Scientist: This site on the DUF968 domain-containing protein poses a mixed chemical problem: its helices expose aromatic and aliphatic side chains among charged and polar ones. How does a nanobody cover the greasy parts without leaving polar groups unsatisfied?

The target is: MGGNLANSKAESDYMSAVASLGCIACRKMGYEGTPAEIHHIGNRTMGKRSSNYDTIPLCPIHHRTGPDAVHMNKKVFEAQFGTELELLKETVELLKIWRDSFV

The starting nanobody is: EVQLVESGGGLVKPGGSLRLSCAASGFTFSTAAMAWFRQAPGKEREFVSAIFNGRITYYADSVKGRFTISRDNAKNSLYLQMNSLRAEDTAVYYCAAVRLLLIKSKNTPIKVWGQGTLVTVSS

Predicted complex (target, then binder):
Amino acid sequence: MGGNLANSKAESDYMSAVASLGCIACRKMGYEGTPAEIHHIGNRTMGKRSSNYDTIPLCPIHHRTGPDAVHMNKKVFEAQFGTELELLKETVELLKIWRDSFV
Amino acid sequence: EVQLVESGGGLVKPGGSLRLSCAASGFTFSTAAMAWFRQAPGKEREFVSAIFNGRITYYADSVKGRFTISRDNAKNSLYLQMNSLRAEDTAVYYCAAVRLLLIKSKNTPIKVWGQGTLVTVSS
């Protein structure tokens, strides 16, 4: 379990930080702090090869259940909030801003 | 309105312990990044510890192993358990929150500070 623990901790810490940002779709609507789940973005060229670092934070409504959720209608989702790749870039930028705010 | 109110400071002998609390209101606490800073007399305010959620914590080297940051999201409270206190830990301790707000289509860090609680470590 040592090797899994080492990789698992770094990836787990990253995804926890992503979730702590709150839903990125809600942020684009002007709301902060909406509790979020982890969404692995789809890089279609690799199928299911999204890494745990290719994750964005989405609330259940924007992730799975709402009419504009990424799992319900990806085209509507992306037209409203940006492509998954754009949101990933924004997620990484937010994490950097957040970490830099303390150190 | 965002408010952070620290408590639990006081006078303690070297080697002793104190637990600081910070009561938060006016924002969604569970997804906020929270931190403790301190300012000793005549010195600049310095980082002590931060917690992003219940799993991700950071500590200044000077307090690592002696201080433990924690949070209780149900009570909107941040804590700092301080053990093995030393004279150099004497300072005003500040609770801080970092909010990321969308201003002019740009995510902007806004740091909010409490008023501080005094910790004195003296014989």

Colleague: Every structure and binding effect we discuss is inferred by computation, not measured. Numbering runs sequentially along each chain, without an antibody scheme. In the starting model, the binder's CDR2 lies along target D13 to S20, its CDR3 reaches target K28, E32 and L94 to F102, and its framework helps surround target F102.

Scientist: What happens with F27T in CDR1 and K111S in CDR3?

Colleague: The pair is predicted to weaken binding. Binder K111 rests against target S101 and hydrogen-bonds to its backbone, a reach serine probably lacks. Binder F27 has no lasting target contact but may support its own loop. The variant has no reliable pose, so either could be responsible. The starting design remains the parent.

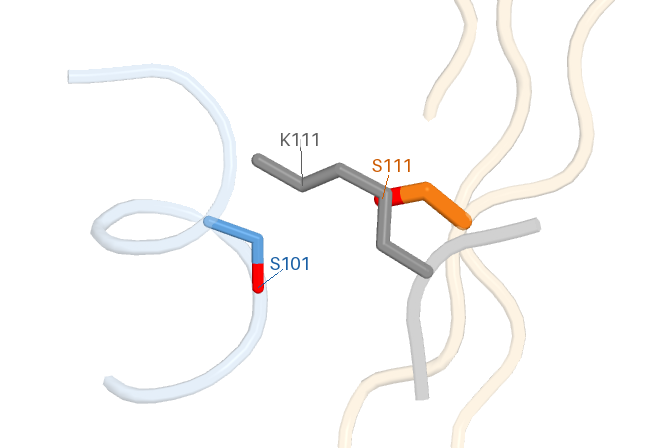
K111S beside target S101, with the old side chain gray, the new one orange and target residues blue. The close-ups each come from a single predicted structure, whose polar contacts are dashed; only those that persist from model to model count as bonds in the text.

Scientist: And N53D in CDR2 with N107W in CDR3?

Colleague: The predicted effect is strongly positive, and this becomes the parent. Where asparagine 107 touched only target L94, tryptophan spreads across R27, K28 and L94 and hydrogen-bonds to E90. An indole suits such a patch, covering the carbon stems of charged side chains while offering an NH to a carboxylate. Binder D53 bonds to target S16, replacing asparagine's bonds to S20 and the S16 backbone, and binder T31 gains bonds to target R27 and E32. This trial alone cannot divide the credit.

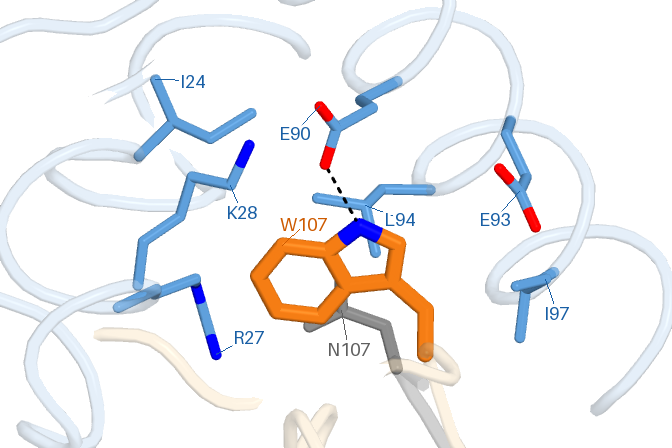
N107W among target R27, K28, E90 and L94.

Scientist: What about Y58W in CDR2 and R99V in CDR3?

Colleague: Together they are predicted to be deleterious. Tryptophan lies against the target's own R99, which tyrosine only grazed, but valine gives up the salt bridge from binder R99 to target E32. The added packing may not repay that lost charge pair.

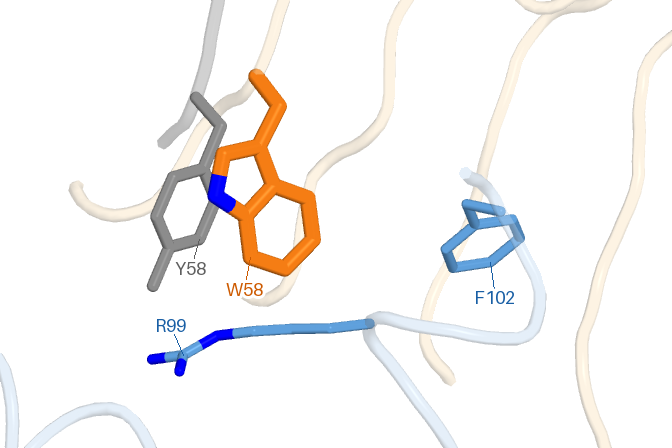
Y58W near target R99 and F102.

Scientist: Suppose CDR3 takes S105P and W107N?

Colleague: Binding is predicted to weaken greatly. Returning to asparagine removes the ring that covered target R27, K28 and L94, while proline may distort the loop at a position with no stable target contact. The variant cannot be placed with confidence, so both explanations are inferences.

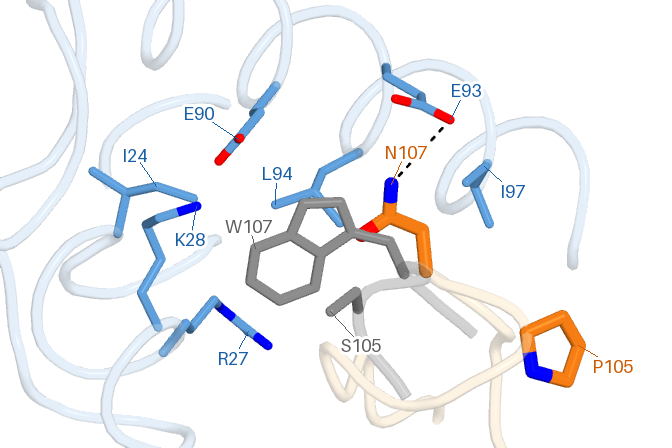
W107N and S105P with target R27, K28, E90 and L94.

Scientist: And W107N paired instead with F29I in CDR1?

Colleague: The predicted effect is again strongly negative. Asparagine keeps target L94 and bonds to R27, but loses K28 and E90, and binder T31 loses its hydrogen bonds. Neither residue at binder position 29 steadily touches the target. Two large losses sharing this reversion suggest that the tryptophan matters.

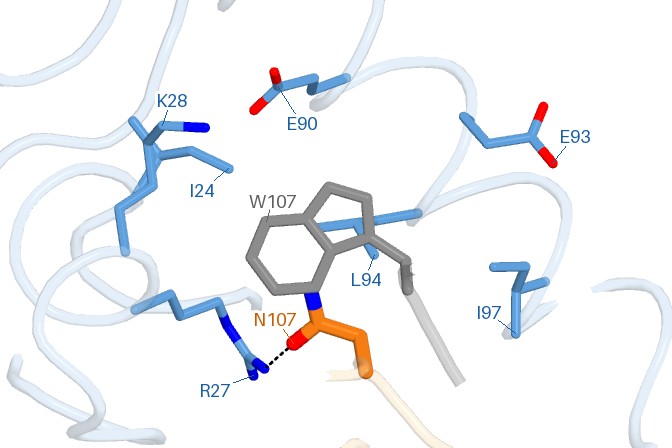
W107N facing target R27, K28, E90 and L94.

Scientist: How do L100K and L101Y in CDR3 fare?

Colleague: They are predicted to be highly deleterious, leaving no dependable pose. Binder L100 nestles against target L94, I97 and W98, with its backbone bonded to R27, so lysine would probably bury a charge among hydrophobic groups. Tyrosine might also crowd target E32, which binder L101 touches.

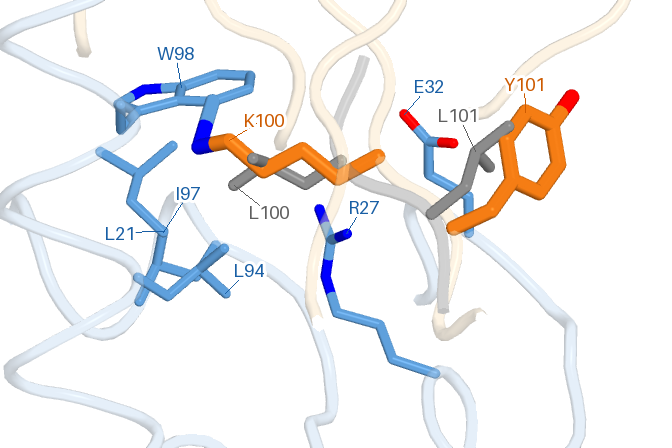
L100K and L101Y near target R27, E32, L94, I97 and W98.

Scientist: What do A33G in CDR1 and G54P in CDR2 do?

Colleague: They are predicted to strengthen binding, and both join the parent. The contacts don't explain why: glycine only brushes target W98 and F102, which alanine pressed against, and binder position 54 has no steady contact either way. Proline may stiffen the turn, or glycine may ease the fit.

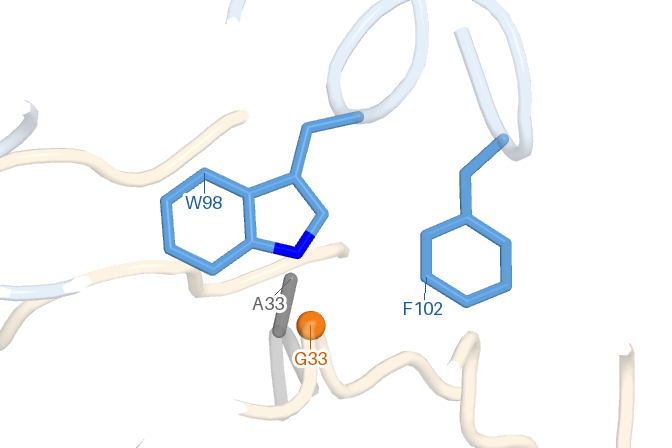
A33G beside target W98 and F102.

Scientist: What about A32V alone, in CDR1?

Colleague: That mutation is predicted to be deleterious. Alanine skims target W98, and valine merely skims W98 and E32. Meanwhile binder T28 and L101 lose their packing against target E32, and binder F37 loses target F102. The branched side chain may nudge its neighbours out of place.

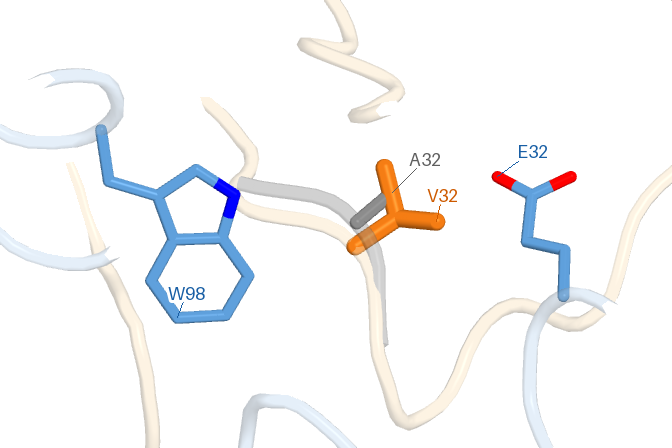
A32V near target E32 and W98.

Scientist: And D53H with I56F, both in CDR2?

Colleague: The combination is predicted to be neutral, so the parent stays. Histidine leans on target S20 but gives up the hydrogen bonds that aspartate makes to S16 and S20 in this parent. Phenylalanine keeps target D13 and adds A17, so extra packing may offset the lost bonds.

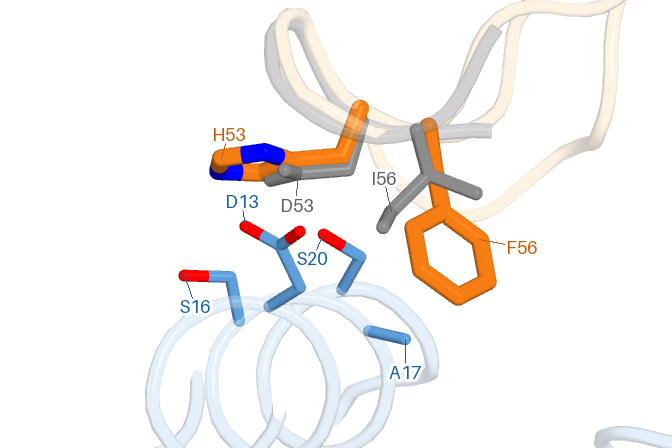
I56F and D53H along target D13, S16, A17 and S20.

Scientist: What does I56N do by itself?

Colleague: Its predicted effect is positive, and it is carried forward. Asparagine still touches target D13, as isoleucine did, and adds a hydrogen bond to its backbone. Binder R55 also settles against target D13 and S16, although binder D53 loses its bond to S20. A small amide seems well matched to this polar stretch of helix.

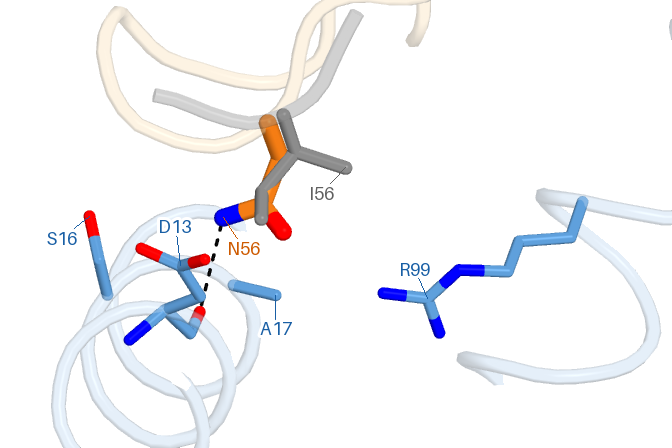
I56N beside target D13, S16 and A17.

Scientist: How about T31Q and G33I in the binder's CDR1?

Colleague: These are predicted to weaken binding substantially. Glutamine keeps the backbone bond to target R27 but loses threonine's contact with L21 and bond to E32. Isoleucine reaches target W98, yet binder A35 and V98 come away from target F102. Larger residues here may wedge the surfaces apart.

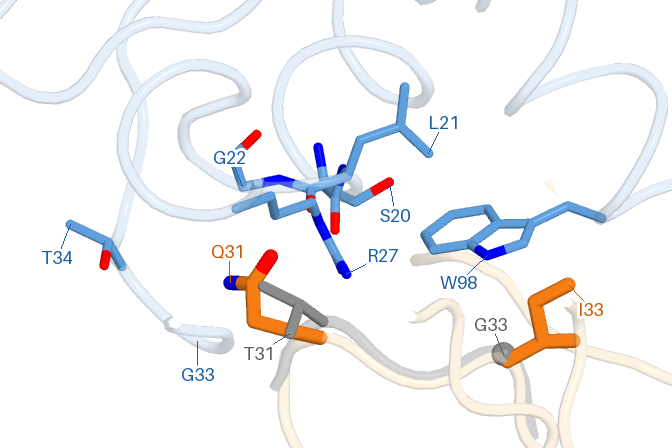
Binder T31Q and G33I with target L21, R27, G33 and W98.

Scientist: And A35I in CDR1 with L101N in CDR3?

Colleague: The predicted effect is very negative, with no trustworthy pose. Binder A35 helps enclose target F102, where isoleucine may not fit, and asparagine replaces a leucine resting on target E32. Their contributions can't be separated.

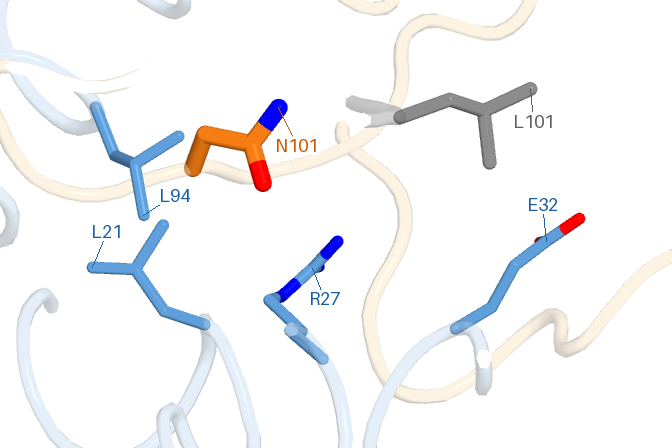
L101N, laid onto the earlier design's pose, near target L21, R27, E32 and L94.

Scientist: What if CDR1 gets T28K and CDR3 gets W107R?

Colleague: That is predicted to be severely deleterious. In the parent, binder T28 touches target E32 and bonds to it through the backbone. Arginine at 107 could in principle pair with target E90, but it also puts positive charge beside target R27 and K28, where the indole lay. Without a reliable pose, repulsion is only a guess.

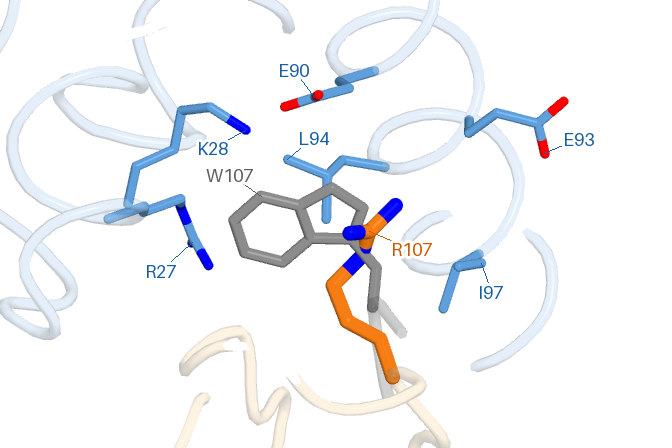
W107R among target R27, K28, E90 and L94.

Scientist: What about binder G33I with W107Y?

Colleague: Binding is predicted to weaken. Tyrosine preserves the bond to target E90 and the contact with L94, but its smaller ring no longer covers R27 and K28. Isoleucine presses on target W98 and F102 and may share the blame.

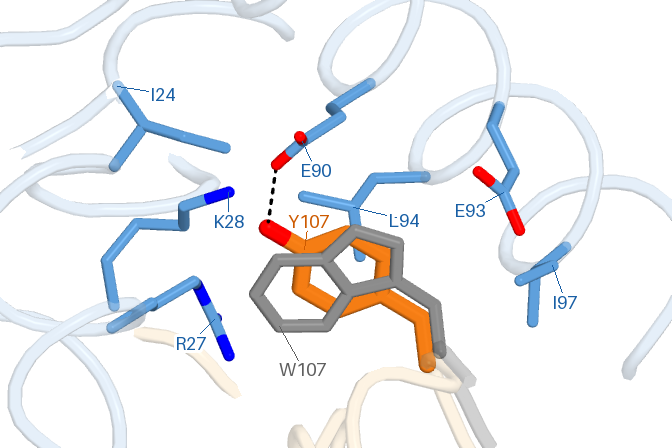
W107Y with target R27, K28, E90 and L94.

Scientist: And D53N in CDR2 with V98P in CDR3?

Colleague: A large negative effect is predicted, and the pose becomes uncertain. Binder V98 sits against target S101 and F102, and proline, lacking a backbone NH, could disturb the base of the loop. Asparagine removes the charge beside target S16 and S20, though it could still hydrogen-bond. Neither mutation is isolated.

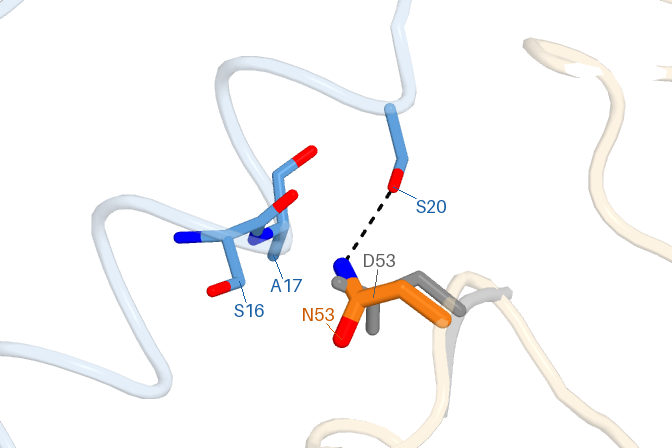
D53N beside target S16, A17 and S20.

Scientist: How does G33I fare alongside S30A in CDR1?

Colleague: This pair is predicted to be deleterious. Binder position 30 only grazes target S20 as either residue. Isoleucine contacts target W98 and F102 more fully than glycine, but binder F52 loses F102 and binder K111 loses its packing on target S101. All the trials containing G33I point the same way, suggesting that bulk here displaces other contacts.

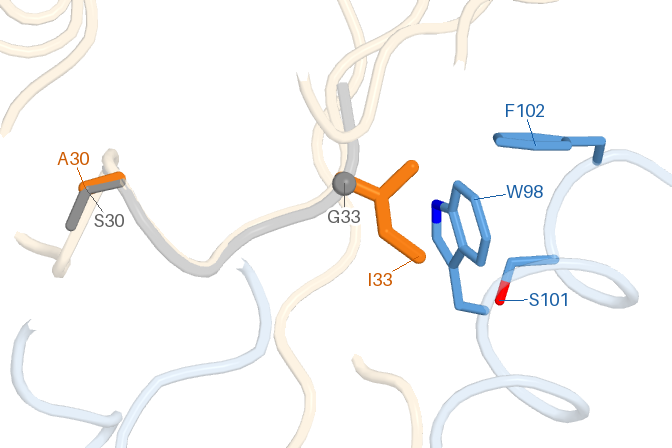
G33I and S30A with target W98, S101 and F102.

Scientist: What about L102F in the binder's CDR3?

Colleague: It is predicted to leave binding about unchanged and is not kept. Both side chains lie against target K28, and although binder W107 gains a contact with target I24, the ring appears to offer little beyond leucine.

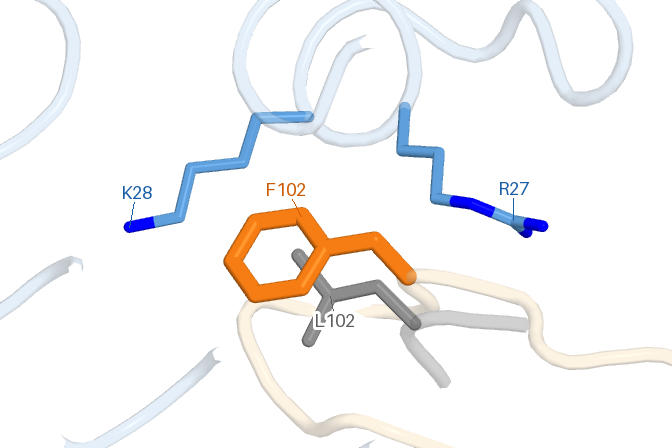
Binder L102F near target R27 and K28.

Scientist: Which design comes out best overall?

Colleague: The one carrying A33G, N53D, G54P, I56N and N107W, which together are predicted to strengthen binding greatly over the start.

Its sequence is: EVQLVESGGGLVKPGGSLRLSCAASGFTFSTAGMAWFRQAPGKEREFVSAIFDPRNTYYADSVKGRFTISRDNAKNSLYLQMNSLRAEDTAVYYCAAVRLLLIKSKWTPIKVWGQGTLVTVSS

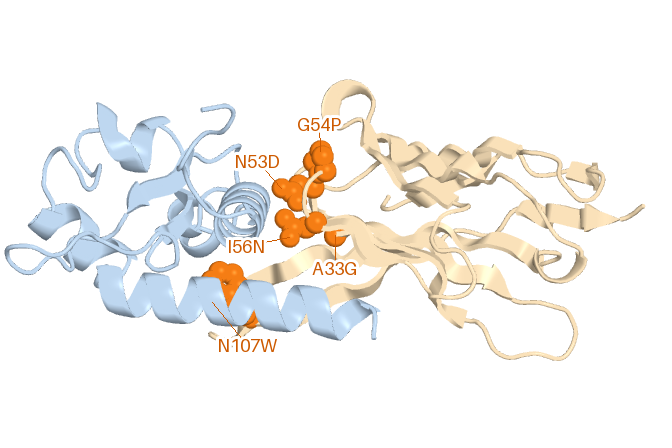
The whole final complex, with the target pale blue, the binder pale orange and side chains that differ from the start as orange spheres.

Scientist: So what does this target want from a binder?

Colleague: The predictions favor a broad aromatic with a hydrogen-bond donor at binder position 107, where tryptophan spans target R27, K28, E90 and L94. They favor keeping hydrophobic L100 against target L94, I97 and W98, and a nonpolar enclosure of binder A35, F37, F47, A50, F52 and V98 around target F102. Along target D13 to S20, they favor the short polar binder residues D53 and N56, though histidine and phenylalanine together match aspartate and isoleucine. Binder G33 and P54 are favored as a pair. Binder T31 and positively charged R99 are worth keeping for target E32, as is K111 for target S101.

Most of the warnings come from paired mutations, but the predictions argue against extra bulk at binder positions 31, 32, 33 and 35, positive charge at 100 or 107, a smaller side chain at 107, and proline at 98 or 105.